# Designing a nanobody against a DUF2262 domain

An acidic protein surface poses a chemical problem. Its carboxylates invite positively charged partners, yet water competes for every salt bridge, and the hydrophobic side chains lying between them need nonpolar cover. A binder has to reconcile these demands within a few loops. The target here was a DUF2262 domain-containing protein from Bacillota, and the binder was a nanobody of 113 residues.

Target sequence: MSNIKYNEKEEAYELPYKLWDTSQTVRFYVESEEEIMKHLSVIAQKLAKLDGSRQHIAEQIIDDGFYEGSDAEALAKVLELRNVYVDLDDEDIVVCFETGTDDGYMKDFISVELFADMFEIIDWVNS

Starting nanobody: QVQLQESGGGLVQPGGSLRLSCAASGTDIRKSAIGWYRQAPGKERELVASIFRFRYKKYAESVEGRFTISRDNVKNTLYLQMNSLKPEDTAMYYCRDLRTRSWGQGTQVTVSS

This is the structural model for those sequences.
């Protein structure tokens, strides 16, 4: 296994992973490295789905009203991956990232969750 | 359909503690994204703390280390434990379901000597 590091401030493990052709620090909110290894195959599958779903996620952001334009391809090109993380409880696994910006391309800052093969949008920004 | 009712606010001296509760109905908080916001007089509403599907929690920088968000799945209730309270924590505190974007009515917290 490669360069897993523990982030004491976040109380999470970190692993570099390539997403949308960029290197990301993926955080794992788990009790131990063993939890990551136990679910490694499912985690990899979910990260691969996120990696392949940039256009689909942009379409969903537009459909949910968080982007004022209608051009999903244009949105997909500027979408940022911030705070990419994996969270789990027993056998349930979620992959999530945050996107948007203070001066950004989007109306609000949001989280996008991948759970049970579905992408869901969570609006937690002050508005 | 979703209804959120906050309670536990009040008047407290600096350095004191309060525990806010948010009773939820019409939604299951066990695996929901739900959080606390606050609005001080003359300011915009701001995120204080949120708890996401499982273990991930997010805190505003100004409250990190002092406030703790948690939930009781049996009572379908979200909590905010507020310790080491400061005058700048004075605000109306609101519970919000982050998926449905539903708001509670709020509970007042006043920190004053």
């Amino acid at each position: 296994m490669s360069n897993i590091k523990y982030n004491e401030k976040e109380e999470a493990y970190e692993l570099p992973y390539k997403l949308w052709d960029t290197s990301q620090t993926v955080r794992f909110y788990v009790e131990s490295e063993e939890e990551i290894m136990k679910h490694l195959s499912v985690i990899a599958q979910k990260l691969a789905k996120l990696d392949g779903s940039r256009q689909h996620i942009a379409e969903q952001i537009i459909d949910d009203g968080f982007y004022e334009g209608s051009d999903a391809e244009a949105l997909a090109k500027v979408l940022e991956l911030r705070n990419v993380y994996v969270d789990l409880d027993d056998e349930d696994i979620v992959v999530c990232f945050e996107t948007g910006t203070d001066d950004g391309y989007m109306k609000d800052f949001i989280s996008v969750e991948l759970f049970a093969d579905m992408f869901e949008i969570i609006d937690w920004v002050n508005s | 359909q979703v209804q959120l009712q906050e309670s536990g606010g009040g008047l407290v001296q600096p350095g004191g503690s309060l525990r806010l509760s948010c009773a939820a109905s019409g939604t299951d908080i066990r695996k929901s994204a739900i959080g606390w916001y606050r609005q001080a007089p003359g300011k915009e509403r701001e995120l204080v703390a949120s708890i996401f599907r499982f273990r991930y929690k997010k805190y505003a920088e100004s409250v990190e280390g002092r406030f703790t968000i948690s939930r009781d799945n049996v009572k379908n209730t979200l909590y905010l434990q507020m310790n080491s309270l400061k005058p700048e924590d004075t605000a109306m505190y609101y519970c919000r379901d982050l998926r449905t974007r539903s708001w509670g009515q709020g509970t007042q917290v006043t920190v004053s000597s």

All structures and outcomes below were computational predictions, untested by experiment. Residues are numbered sequentially along each chain, without an antibody numbering scheme.

In the starting model, the binder's CDR2 lay against target strands bearing Y85, D87, V94 and E113, while CDR3 and part of the framework met the target's C-terminal stretch around I122 and W124. Each mutant was built on the best design so far, called the reference, and compared with it.

## F52E and F54R

With F52E and F54R in place, the binder was predicted to bind far more loosely. In CDR2, F52 had packed against target I122 and W124, and F54 against a patch including target L88, V94 and F115. The mutant had no reliable pose. Putting charges on these nonpolar contacts was probably costly, though the pair could not show which swap mattered. The starting design remained the reference.

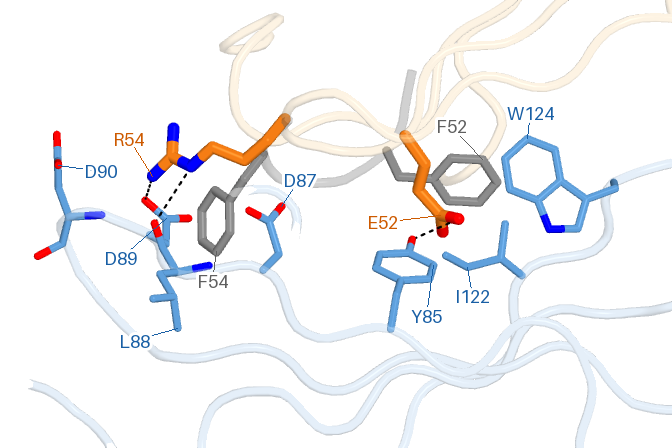
Binder swaps F52E and F54R near target D87, L88, I122 and W124, with old side chains gray, new ones orange and target residues blue. In every panel, a dashed line is a polar contact in that particular model; only those that persist from model to model count as bonds in the text.

## R96Y and R99I

The mutant carrying R96Y and R99I, both in CDR3, showed a predicted gain in affinity. Y96 gave up arginine's salt bridge to target D123 but kept the hydrogen bond to its backbone and added packing on target V125, as did binder W103. I99 lost the salt bridges to target E113 and E120 and only grazed the surface. Covering V125 may have outweighed the lost charge pairs, but neither swap was tested alone. Both entered the reference.

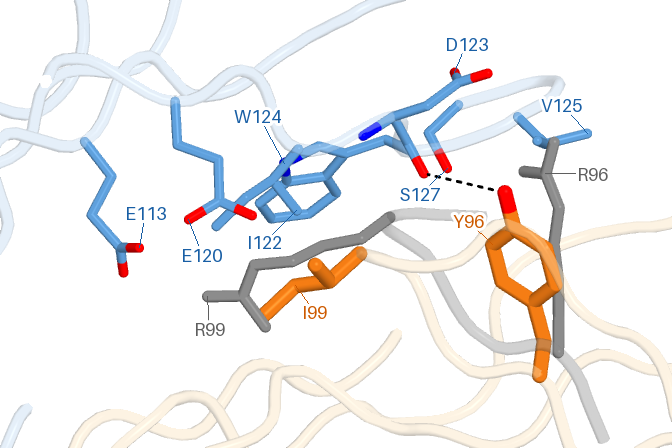
R96Y and R99I beside target E113, E120, I122, D123 and V125.

## Y56F and R101K

Consider Y56F with R101K: together they hurt predicted binding. In CDR2, F56 still packed on target Y29 and Y85 but, lacking a hydroxyl, lost the hydrogen bonds to target N83 and E98. In CDR3, R101 had rested on target F66 and D123, whereas K101 found no stable partner. Either loss could have been responsible, and neither swap was kept.

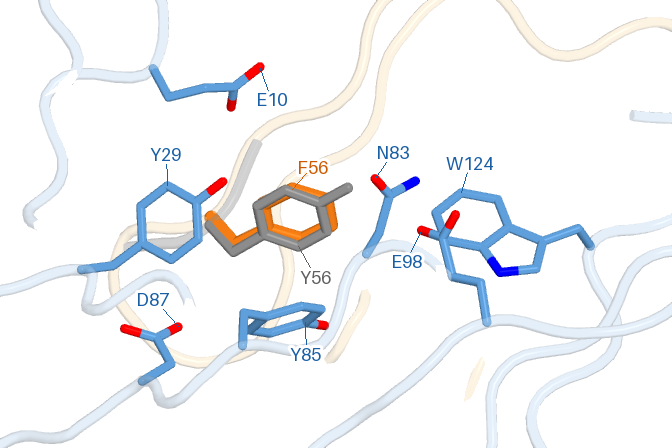
Y56F among target Y29, N83, Y85 and E98.

## R53D and F54Q

R53D and F54Q sent predicted binding far below that of the reference. Binder R53 had formed salt bridges with target E113 and E120, which an aspartate would be expected to repel. Glutamine also offered less nonpolar surface than F54 for target L88 and V94. These explanations remained inferences, since the mutant could not be placed with confidence. It was discarded.

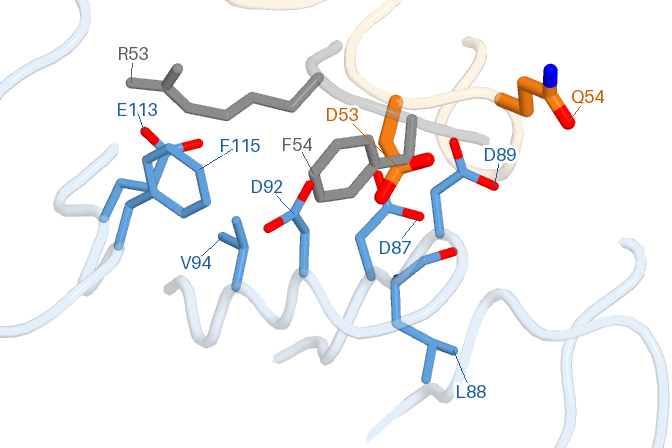
R53D and F54Q, laid onto the earlier design's pose, near target L88, V94, E113 and F115.

## Y56Q

Once Y56Q was made, the binder was expected to hold the target more loosely. Glutamine still lay against target Y29 and Y85 and made a hydrogen bond to Y85, but those to target N83 and E98 disappeared, as they had with phenylalanine. This suggested that the position favored a polar group held where tyrosine held it. Y56 stayed.

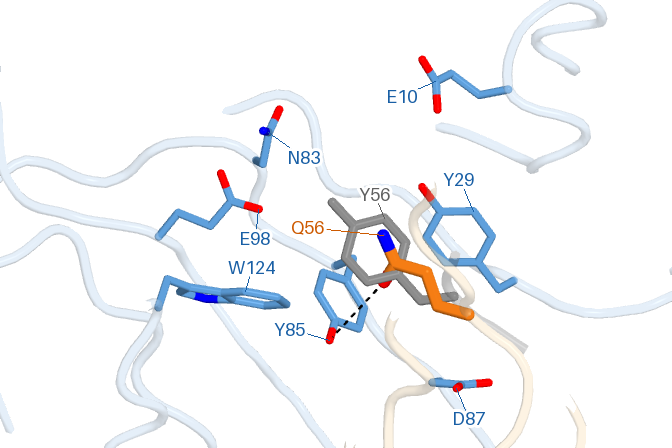
Y56Q with target Y29, N83, Y85 and E98.

## A33R

The CDR1 swap A33R brought a large predicted loss of affinity. Alanine had packed on target I122, and arginine kept that contact while adding salt bridges to target E113 and E120. However, binder Y37 lost its hold on target W124, and binder Y96 its hydrogen bond to the backbone of target D123. The longer side chain apparently disturbed the fit along the C-terminal stretch, so A33 was retained.

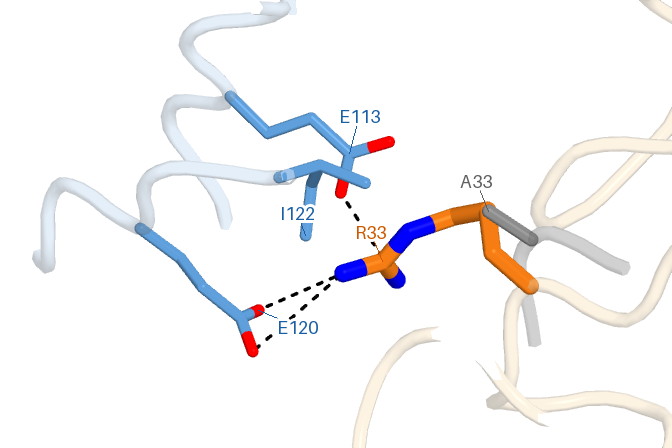
A33R next to target E113, E120 and I122.

## F54R

Take F54R on its own. It badly hurt predicted binding and left no trustworthy pose. Target D87, D89 and D92 might seem to invite an arginine, but the binder's phenylalanine had packed against them and against target L88 and V94, so the patch probably needed a nonpolar ring more than a countercharge. The swap was rejected. Because it was so damaging alone, the first mutant said little about F52E.

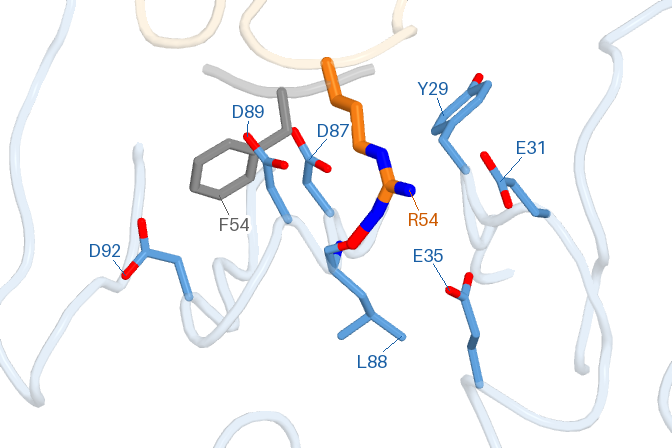
F54R near target E31, D87, L88, D89 and D92.

## S32A

With S32A in CDR1, predicted binding rose relative to the reference. Neither serine nor alanine touched the target consistently, so the contacts did not explain the gain. An effect on the loop's own shape was possible but not shown. A32 joined the reference.

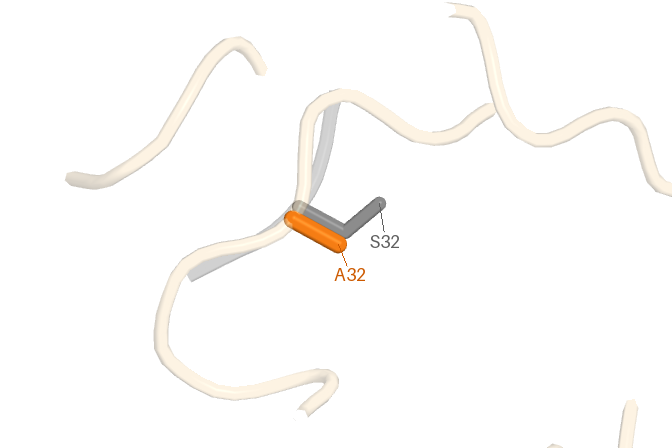
S32A, with no target residue close enough to be drawn.

## F52I

After F52I, the binder was predicted to bind much more tightly. Isoleucine packed on the same target residues as phenylalanine, I122 and W124, but its neighbors shifted. Binder S50 now touched target W124, binder I99 settled on target I122, and binder Y37 moved its hydrogen bond from the backbone of target W124 to that of V125. The smaller, branched side chain may have let the surfaces nest more closely. This mutant became the reference.

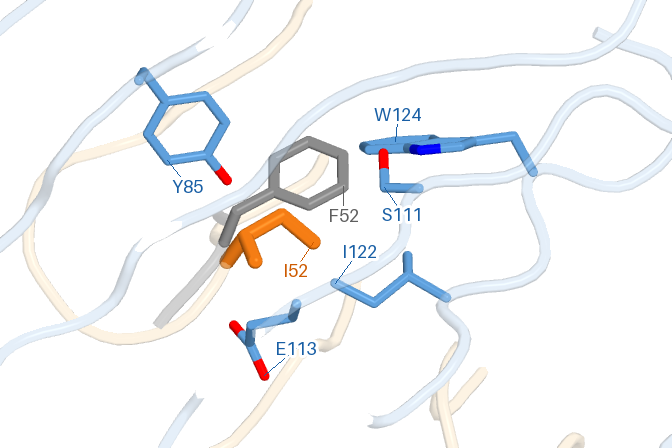
F52I with target Y85, E113, I122 and W124.

## I52Y

The I52Y mutant suffered a large predicted drop in affinity. Tyrosine reached toward target Y85, V94 and C96 and hydrogen-bonded to target E113, but it left target W124. Binder L47 also lost W124, and binder A33 lost target I122. The order of isoleucine, then phenylalanine, then tyrosine suggested a space suited to a compact hydrophobic group. I52 stayed.

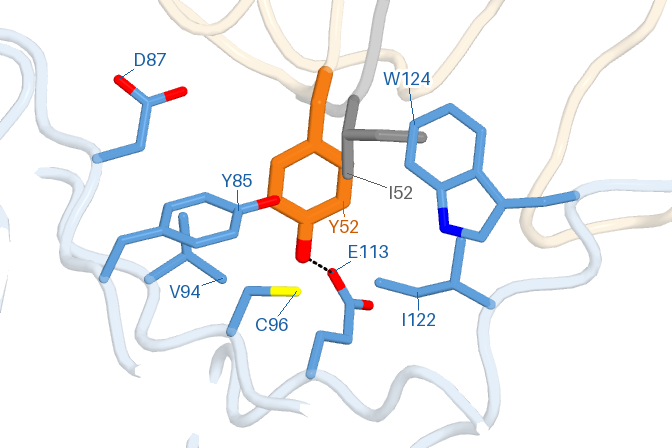
I52Y among target Y85, V94, C96, E113, I122 and W124.

## F54Y and L98I

Now for F54Y with L98I, a pair that sharply weakened predicted binding. Y54 kept the ring's packing and added a hydrogen bond to target D92. In CDR3, I98 still packed on target I122 and W124 but lost leucine's backbone-to-backbone hydrogen bond with target D123, while binder A33 and I52 slipped off I122. Branching close to the backbone may have distorted CDR3, though the new hydroxyl could not be ruled out. Both swaps were dropped.

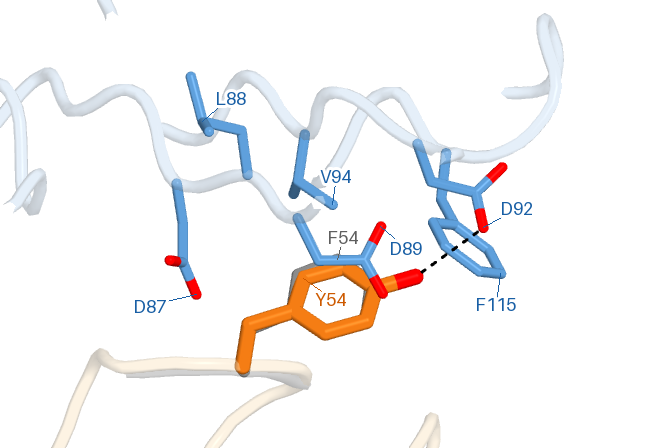
F54Y against target D87, L88, D89, D92, V94 and F115.

## Y96P

Y96P put predicted binding well down on the reference. Tyrosine had hydrogen-bonded to the backbone of target D123 and packed on target V125, while proline made no lasting contact. Binder R45 also lost its backbone hydrogen bond to target N126. Proline was probably too short to reach, and may have strained the base of CDR3. Y96 was kept.

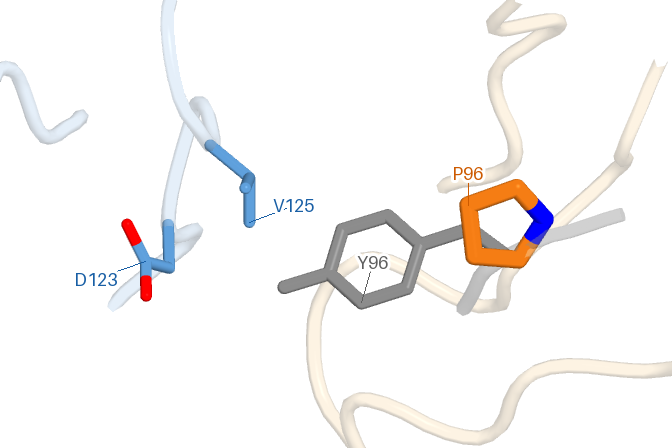
Y96P beside target D123 and V125.

## S50F and R55F

With S50F and R55F in CDR2, the modelled binding became far looser. F50 touched target W124, as serine had. F55 packed around target Y29 and V30 but lacked arginine's salt bridges to target E31 and E35 and its hydrogen bonds to the backbone of target Y29 and L88. Binder R30 gained salt bridges to target D89 and D92, evidently without compensating. Lost polar contacts at 55 or crowding at 50 could each have contributed, and neither swap was carried forward.

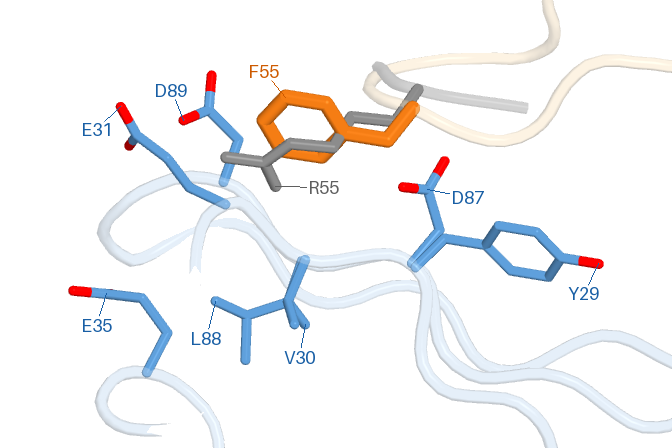
R55F with target Y29, V30, E31, E35 and L88.

## Y56V

The Y56V mutant showed a steep predicted loss of affinity, and no dependable pose emerged. Binder Y56 had packed on target Y29, Y85 and W124 while hydrogen-bonding to target N83 and E98. Valine is short and nonpolar, so it presumably could do neither job well, whereas phenylalanine and glutamine had preserved packing. The reference was unchanged.

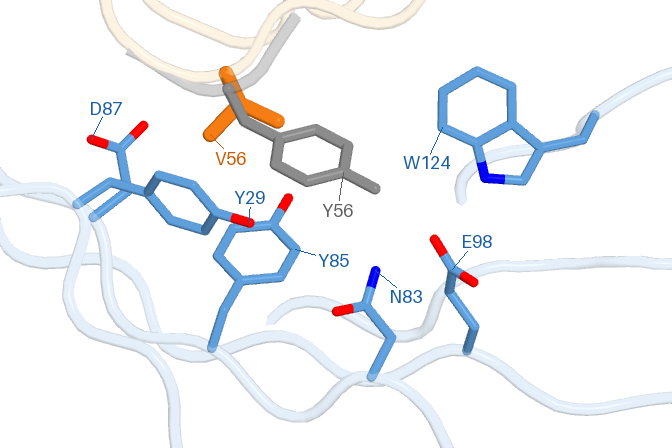
Y56V, laid onto the earlier design's pose, near target Y29, N83, Y85, E98 and W124.

## R53G

Consider R53G, which greatly harmed predicted binding. Arginine had packed on target V94 and F115 and paired with target E113 and E120. Glycine removed that whole side chain and probably loosened the loop too, although the uncertain pose left these effects inseparable. R53 stayed.

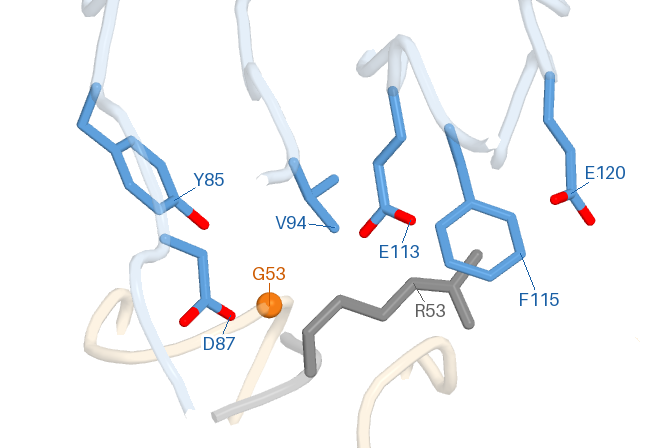
R53G with target V94, E113, F115 and E120.

## R55A and Y56W

R55A with Y56W left predicted binding far below the reference, with no credible pose. Alanine could not span the distance to target E31 and E35, and tryptophan was bulkier than tyrosine and lacked a hydroxyl for target N83 and E98. Either swap might have sufficed, and both were rejected.

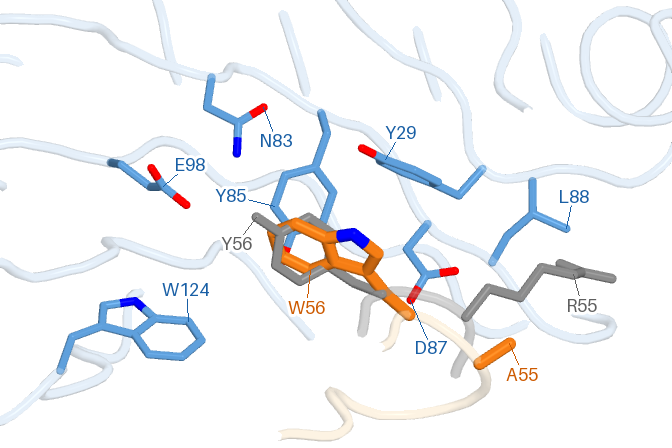
R55A and Y56W, laid onto the earlier design's pose, near target Y29, N83, Y85, L88 and E98.

## The final design

The best design carried S32A, F52I, R96Y and R99I. It was predicted to bind far better than the starting nanobody, with a confidently modelled interface.

Final sequence: QVQLQESGGGLVQPGGSLRLSCAASGTDIRKAAIGWYRQAPGKERELVASIIRFRYKKYAESVEGRFTISRDNVKNTLYLQMNSLKPEDTAMYYCYDLITRSWGQGTQVTVSS

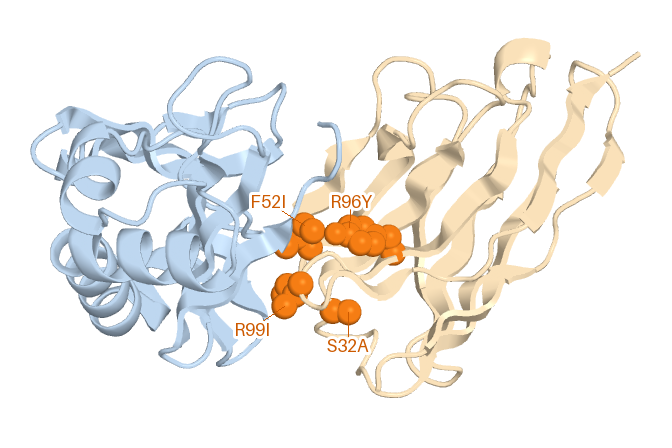
The final complex, with the target pale blue, the binder pale orange and the side chains changed from the start shown as orange spheres.

## What this target wants

The predictions favored a CDR2 that alternated nonpolar and charged side chains. Binder position 52 suited a compact isoleucine against target I122 and W124, and 53 an arginine for target E113 and E120. Position 54 suited phenylalanine over target L88, V94 and F115, and 56 a tyrosine that combined packing with hydrogen bonds to target N83 and E98. Arginine at 55, facing target E31 and E35, also appeared valuable, though it was only replaced in pairs.

Along the target's C-terminal stretch, the models favored close, largely nonpolar cover. This came from a small alanine at binder position 33, from Y96 and I99 taken together, and from L98 with its backbone bond to target D123. They also preferred alanine at binder position 32, for reasons unknown.

The predictions argued against arginine at binder positions 33 and 54, tyrosine at 52, glycine at 53, glutamine or valine at 56, and proline at 96. Even on this acidic surface, a new salt bridge or hydrogen bond did not improve predicted binding when the packing around I122 and W124 was lost along the way.